# Designing a nanobody against chloramphenicol acetyltransferase

Chloramphenicol acetyltransferase is a bacterial enzyme that inactivates the antibiotic chloramphenicol.

Target sequence: MKQSQETLFSKIDIESWERKEYFLHYYNDVRCTYSVTVNVDITEVYNRVKYQSLRLYPTLIWWIANTVNHFEFLRFNHDEDGNIGYYDEINPSFTFMPPNSEKFYVLWCEYDRSFKAFYDRCVEVMDIFNTSKMFPMLDMPRNCFDISSVPWIEFTSFNLNVFSTGTHLPPIFTTGELIKENGRVKLPFSLQVHHAVCDGYHAGQFFAYLQKFADKASDWMKH

Starting nanobody: QVQLQESGGGLVQAGGSLRLSCAASGSTSNITVTGWYRQAPGKEREQVAGIESDGSTAYADSVKGRFTISRDNDTVYLQMNSLKPEDTAVYYCAANTPLPGLLGRARLYWGQGTQVTVSS

Co-folded model of the target and the binder:
């Protein structure tokens, strides 16, 4: 994985880009982000996690990251020089609250197409904080997107209002408290995106793929 | 954006003391955590102490009670008492600052390191 560097960045030639006018409109003129919240049925993921005695959160992180890495429109960013483009692969950055702490930390884990490889690495990263008396100090790569977890809130809508430059292109995910009813386990799931790179059609594709992949949990969580 | 310069290393007999300094310069007002790390030959770099911007401190078990981290403005100190031969390492200062953009991403800056050698 160290061989797969964040520098695998494909610059967009804005002048020849078929999306040029939509991009410039939402990036410069409107500066528009939006959030969509859906209850995703994760029953198969949840059951498999319990059956294999796994942790849910690192499993959810991979599930999200796998879906993100399937879609180019979720991997747009700026390089070090400020050029617009997309990464071939991006890593999940996620919030973590150590036991008996009221402080959140932001961790990250290098993505891997293998669920098991990613899961083992992600658990190791989290366990450093669970057993460590030290403050985490991480050097995060530029090719990241964000996951936040608020497992204490069964939200029906979640919106993150950022009153800065409005140029943050990577997606932002927030997950809520599980809903267990009628034999199903559902997860409140918020997707926040920049309209310059992601339209409602793209958000629909994301959720369709996300749900389809959750239903096939036994396939990607094999021993 | 942030430069870190360590000083205060050297050769000391077991049971002795050293005080390391880490002077920060550049855009230092945003530093959220400063830490001391050490790396012995053939070993991975490990964190031995840290201090947050609010003054909270933390220590590795191997140095707790012997090392004290403190801060005065843009300089972070590591007072090392009761030194043991196993404390021999290159000691690095490190600092996290927020990256521009969203949600708590951090950049890590390193000093060049200072050698501490504890003779038996």
């Amino acid at each position: 994985m160290k061989q797969s560097q964040e520098t695998l960045f494909s610059k967009i030639d804005i002048e020849s880009w078929e999306r040029k006018e939509y991009f410039l409109h939402y990036y410069n003129d409107v500066r528009c982000t939006y959030s969509v919240t859906v209850n995703v049925d994760i029953t198969e993921v949840y059951n498999r996690v319990k059956y294999q005695s796994l942790r849910l959160y690192p499993t959810l992180i991979w599930w999200i990251a796998n879906t993100v890495n399937h879609f180019e429109f979720l991997r747009f960013n700026h390089d070090e020089d400020g050029n617009i483009g997309y990464y071939d692969e991006i890593n999940p950055s996620f919030t973590f609250m150590p036991p008996n702490s009221e402080k959140f930390y932001v961790l990250w884990c290098e993505y891997d197409r293998s669920f098991k490889a990613f899961y083992d690495r992600c658990v190791e990263v989290m366990d450093i904080f669970n057993t460590s008396k030290m403050f985490p100090m991480l050097d995060m790569p530029r090719n990241c997107f964000d996951i936040s977890s608020v497992p204490w809130i069964e939200f029906t809508s979640f919106n993150l209002n950022v009153f800065s430059t409005g140029t943050h292109l990577p997606p932002i995910f927030t997950t809520g408290e599980l809903i267990k009813e009628n034999g199903r386990v559902k997860l409140p799931f918020s997707l926040q995106v920049h309209h310059a790179v992601c339209d409602g059609y793209h958000a629909g594709q994301f959720f369709a793929y996300l749900q389809k992949f959750a239903d096939k949990a036994s396939d990607w969580m094999k021993h | 954006q942030v430069q870190l310069q360590e000083s205060g290393g050297g050769l000391v007999q077991a049971g002795g003391s050293l005080r390391l300094s880490c002077a920060a310069s550049g855009s230092t007002s945003n530093i959220t955590v400063t830490g001391w790390y050490r790396q012995a030959p053939g070993k991975e770099r490990e964190q031995v102490a840290g201090i947050e911007s609010d003054g909270s401190t933390a220590y590795a078990d191997s140095v707790k009670g012997r090392f004290t981290i403190s801060r005065d403005n843009d300089t972070v100190y590591l007072q090392m008492n009761s030194l043991k031969p196993e404390d021999t390492a290159v000691y690095y200062c490190a600092a996290n600052t927020p990256l521009p953009g969203l949600l708590g991403r951090a950049r890590l800056y390193w000093g060049q390191g200072t050698q501490v050698t504890v003779s038996s």

The site comprises a target loop running from K133 to R142, plus neighbouring strands and loops that include C144, D146 and H168. Numbering is sequential along each chain and follows no antibody scheme.

The structures here are computed, and each effect on binding is a model's judgement of the interface, not a measurement. Every trial is compared with the incumbent, the best design up to that point.

## Trial 1: A106G/R107S

In the binder's CDR3, A106 forms a backbone hydrogen bond with target M140, while R107 sits near the like-charged target R142. The pair of changes is predicted to be damaging. The model cannot place the variant reliably, so contacts offer no explanation and neither change can be singled out.

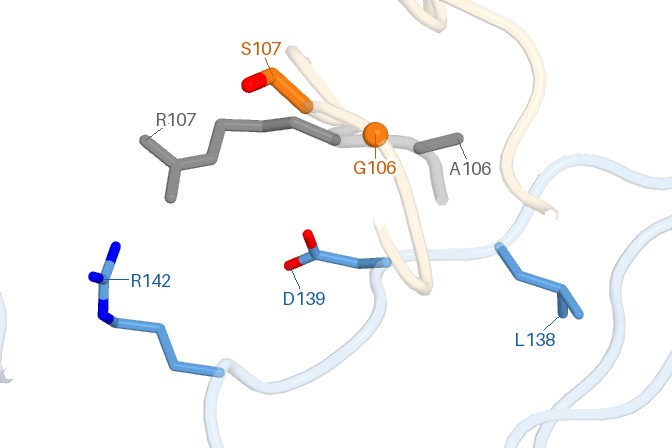
A106G/R107S laid onto the incumbent's pose near target L138, D139 and R142, with old side chains gray, new ones orange and target residues blue. Throughout, dashed lines are the polar contacts of just the one model drawn; the description keeps to bonds found in a majority of the models.

## Trial 2: G50E/D54S

Binder G50, in CDR2, grazes target M134 and F135, and D54 has no consistent partner. Predicted affinity stays about level. E50 brushes those residues and M137, while S54 remains unengaged. Binder A94 gains contact with M137, but V33, E52 and A58 lose F135, so gains and losses may cancel.

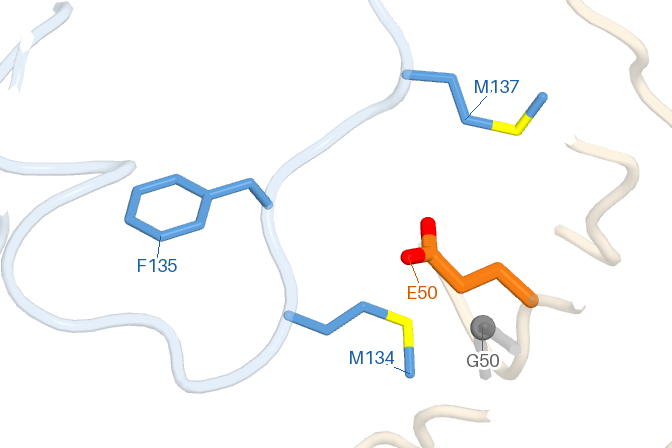
G50E beside target M134, F135 and M137.

## Trial 3: L108I

Binder L108, in CDR3, rests against target M137 and D139 and hydrogen-bonds to D139 through its backbone. With isoleucine, the modelled interaction gets weaker. I108 keeps these contacts and adds target L138, so lost contacts are not the explanation. Branching next to the backbone may suit this spot less well.

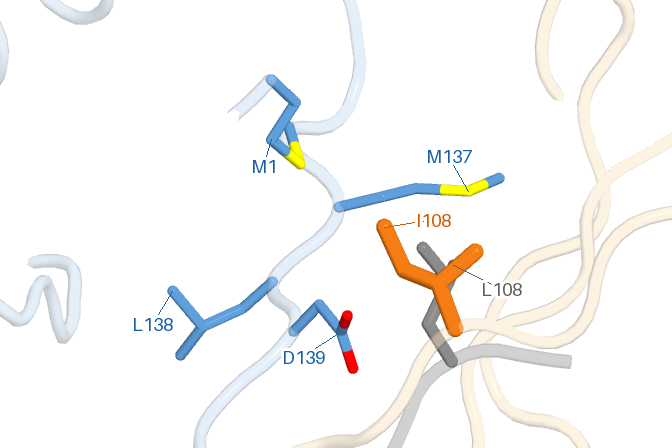
L108I with target M1, M137, L138 and D139.

## Trial 4: L108W

The same binder leucine, lying against target M137 and D139, becomes tryptophan. This variant is far less likely to bind, by the model. No dependable pose emerges, though the large, rigid ring is plausibly too bulky for the space.

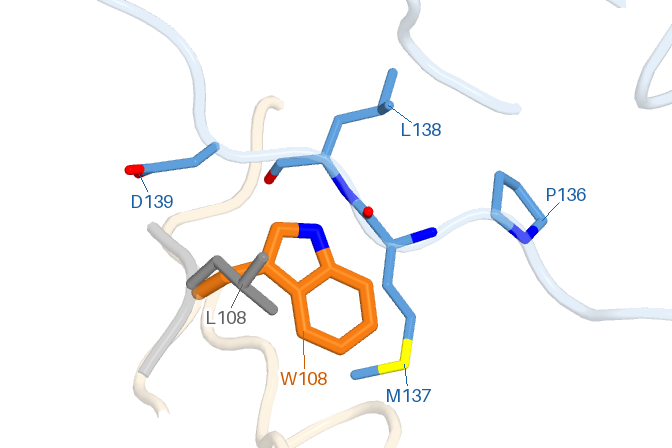
L108W laid onto the incumbent's pose near target P136, M137, L138 and D139.

## Trial 5: T34N/I51L

Binder T34 in CDR1 only skims target M137, as I51 in CDR2 does F135. Together the changes are predicted to be tolerated, without gain. The replacements make the same marginal contacts, suggesting that both positions are peripheral. The starting design remains the incumbent.

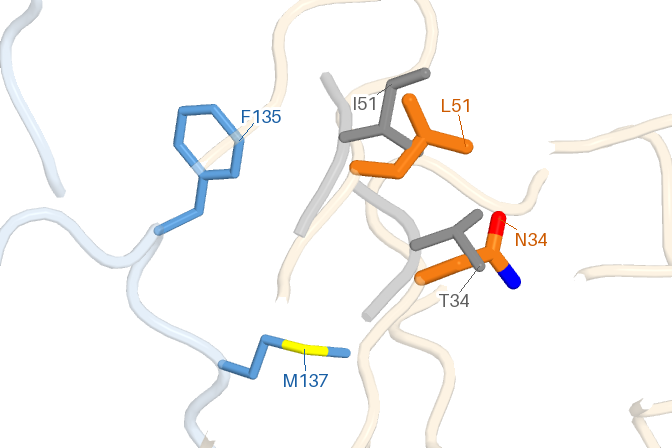
T34N/I51L near target F135 and M137.

## Trial 6: V33T/R107K

Binder V33, in CDR1, nestles against target F135 and M137, and R107 lies close to the positive target R142. The combination is predicted to boost binding and becomes the incumbent. T33, similar to valine in shape, keeps both contacts. K107 lightly touches target L138 and D139 and, though still positive, no longer sits close to R142. Reduced repulsion may help, but the two changes are not tested separately.

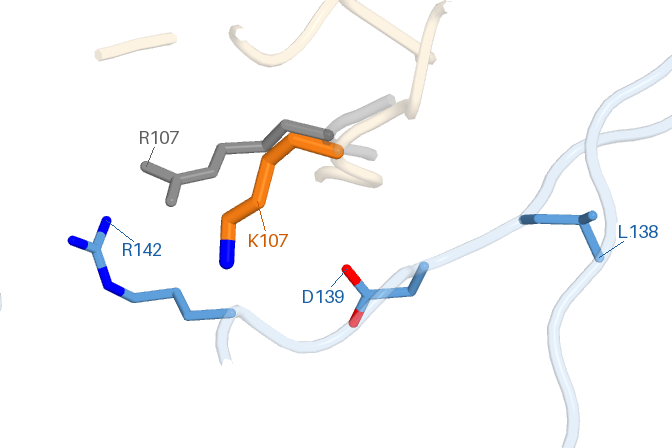
R107K near target L138, D139 and R142.

## Trial 7: L103E

In the incumbent's model, binder L103 in CDR3 contacts target F94, T95, V106 and D146. Glutamate leaves predicted affinity essentially unchanged and is not kept. E103 only grazes V106, while binder L102 moves against D146, perhaps compensating for the lost packing.

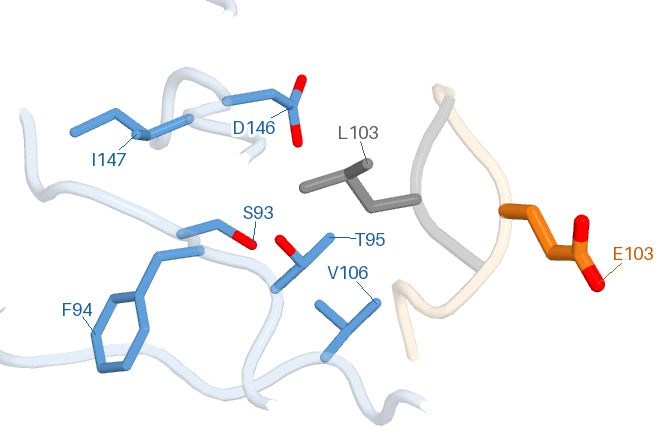
L103E among target S93, F94, T95, V106, D146 and I147.

## Trial 8: A106T

Binder A106 holds target M140 through a backbone-to-backbone hydrogen bond. Predicted affinity increases with threonine, which is carried forward. T106 retains that bond and adds another to the backbone of target L138. Its small, hydroxyl-bearing side chain probably gives CDR3 a second anchor on this loop.

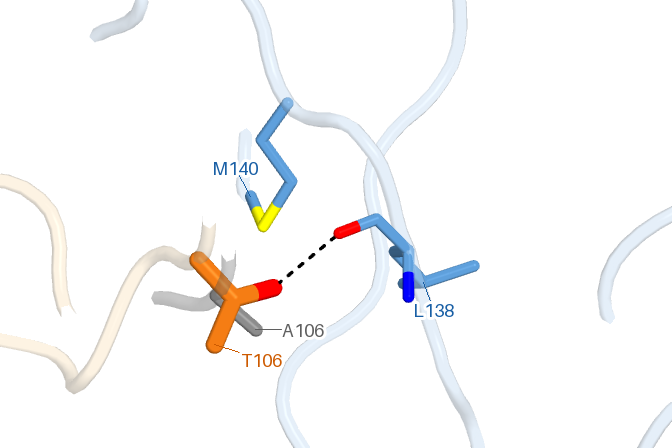
A106T beside target L138 and M140.

## Trial 9: G104N

Binder G104, in CDR3, has no lasting contact with the target. The modelled interaction is about as strong with asparagine, so the incumbent stands. N104 meets target V106 and binder L103 reaches H168, but L103 leaves V106 and binder L102 loses V162 and I172. The loop appears simply to trade contacts.

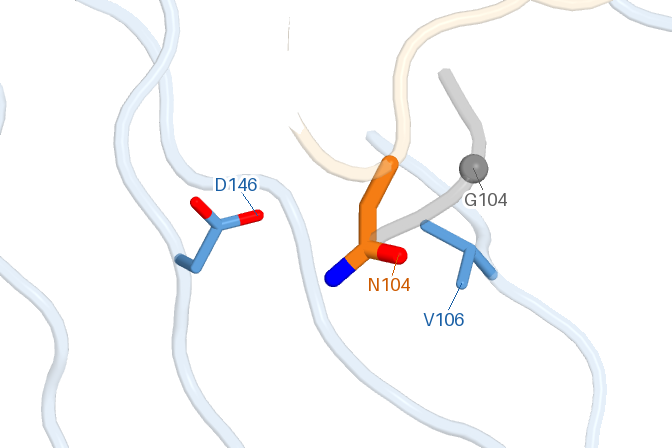
G104N near target V106 and D146.

## Trial 10: E52R

In this incumbent, binder E52 in CDR2 leans on target F135. Reversing its charge is predicted to be neutral, and the change is not adopted. R52 also lies against F135, suggesting that either long side chain can supply this contact.

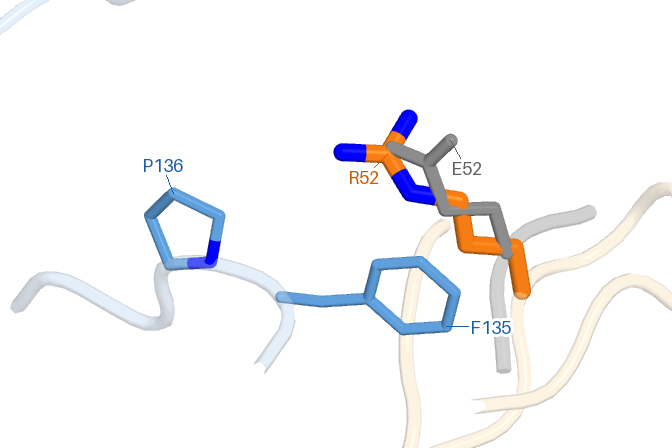
E52R beside target F135 and P136.

## Trial 11: R105G

Binder R105, in CDR3, contacts target M140 and C144, hydrogen-bonds to the C144 backbone and forms a salt bridge with D146. Glycine is predicted to be advantageous, and the variant becomes the incumbent.

G105 gives up those interactions, only brushing M140, but its neighbours rearrange. Binder L102 exchanges target V162 and I172 for C144, while L103 leaves V106 and gains V162 and H168. Removing the long side chain and freeing the backbone may let these leucines settle better, outweighing the lost polar bonds.

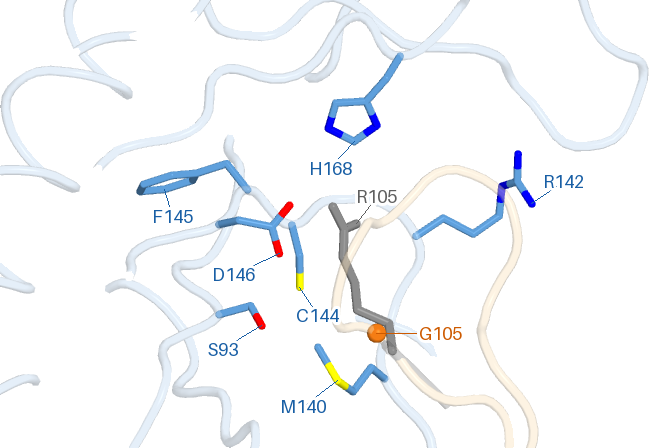
R105G with target S93, M140, R142, C144, F145, D146 and H168.

## Trial 12: E52L/L103F

Binder E52 now forms a salt bridge with target K103 as well as touching F135, and binder L103 sits among target D146, V162, H168 and I172. The two changes together are predicted to diminish binding. L52 keeps F135 but cannot form the salt bridge. F103 keeps D146 and reaches L160, yet loses its other partners. Either loss could be responsible.

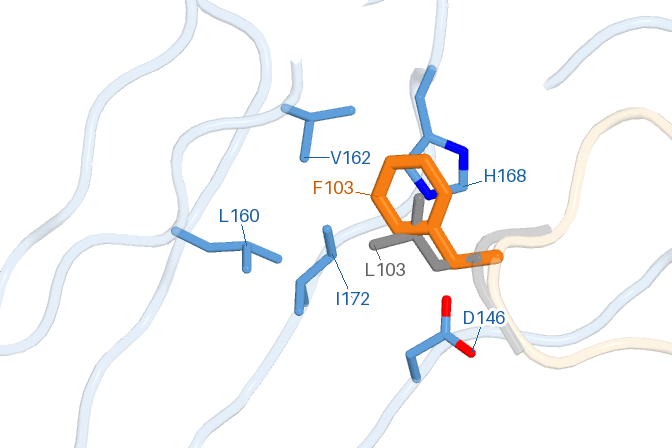
L103F among target D146, L160, V162, H168 and I172.

## Trial 13: T106F

Binder T106 hydrogen-bonds to the backbones of target L138 and M140. With phenylalanine, the modelled interaction gets much weaker. F106 retains only the M140 bond. Binder L102 shifts from target C144 to V162 and H168, and L103 loses V162. The missing hydroxyl and the ring's bulk probably both matter.

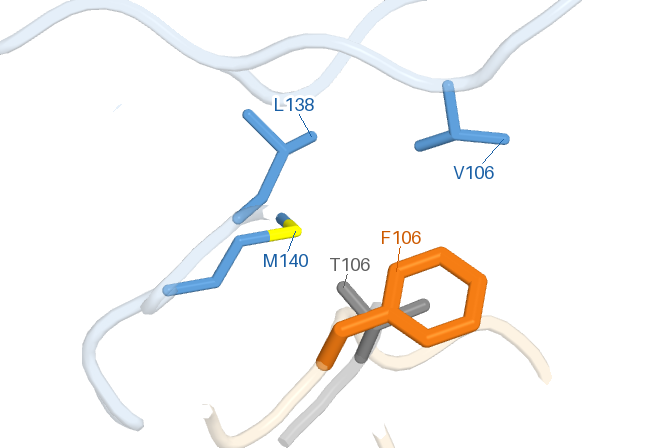
T106F near target V106, L138 and M140.

## Trial 14: L108A

Binder L108 still lies against target M137 and D139, with its backbone bonded to D139. Predicted affinity decreases sharply with alanine. A108 touches both residues but loses the hydrogen bond. Binder Q47 gains a bond to the target F135 backbone, while L103 loses H168. Alanine is probably too small to seat this end of CDR3.

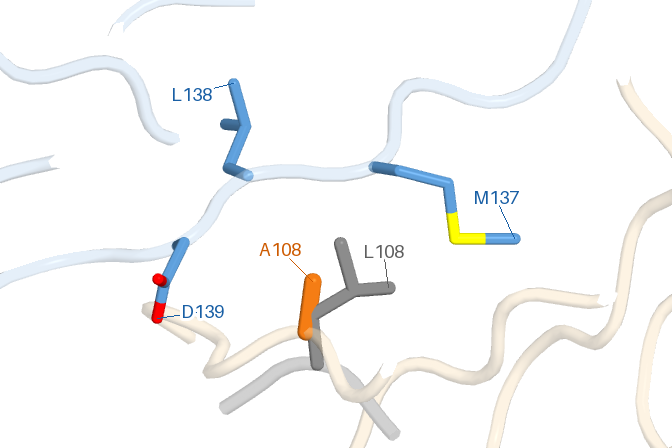
L108A beside target M137, L138 and D139.

## The best design

The best design carries V33T/R105G/A106T/R107K. By the model, it is far more likely to bind than the starting nanobody, and its interface is confidently predicted.

Final sequence: QVQLQESGGGLVQAGGSLRLSCAASGSTSNITTTGWYRQAPGKEREQVAGIESDGSTAYADSVKGRFTISRDNDTVYLQMNSLKPEDTAVYYCAANTPLPGLLGGTKLYWGQGTQVTVSS

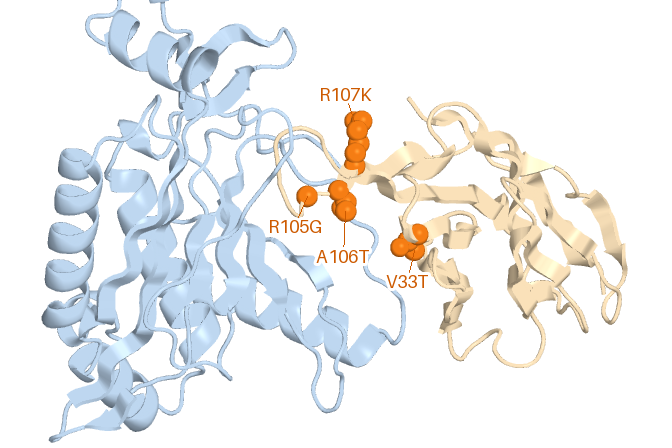
The whole final complex, with the target pale blue, the binder pale orange and side chains that differ from the start as orange spheres.

## What this target wants

The predictions favor a binder that covers the hydrophobic target residues M134, F135 and M137, here using T33, Y37, Q47, E52, A58, N96 and L108. Hydrogen bonds secure the rest of that loop, from binder N96 and T106 to L138, from L108 to D139 and from T106 to M140.

Leucine is preferred at binder position 108, where smaller, bulkier and differently branched replacements all fare worse. Position 106 favors small, polar threonine, and an aromatic ring there is best avoided. Glycine at 105 outperforms arginine despite forfeiting a salt bridge. Lysine at 107 and threonine at 33 are supported only as a pair.

Binder L99, L102 and L103 supply hydrophobic contacts around target M140, C144 and V162, although 103 also tolerates glutamate in an earlier background. Acidic binder residues E52 and D54 pair with target K103, and D61 with K133, but no trial shows these bridges to be essential. The predictions give most weight to a well-fitting CDR3, and warn against crowding positions 106 and 108 or shrinking 108.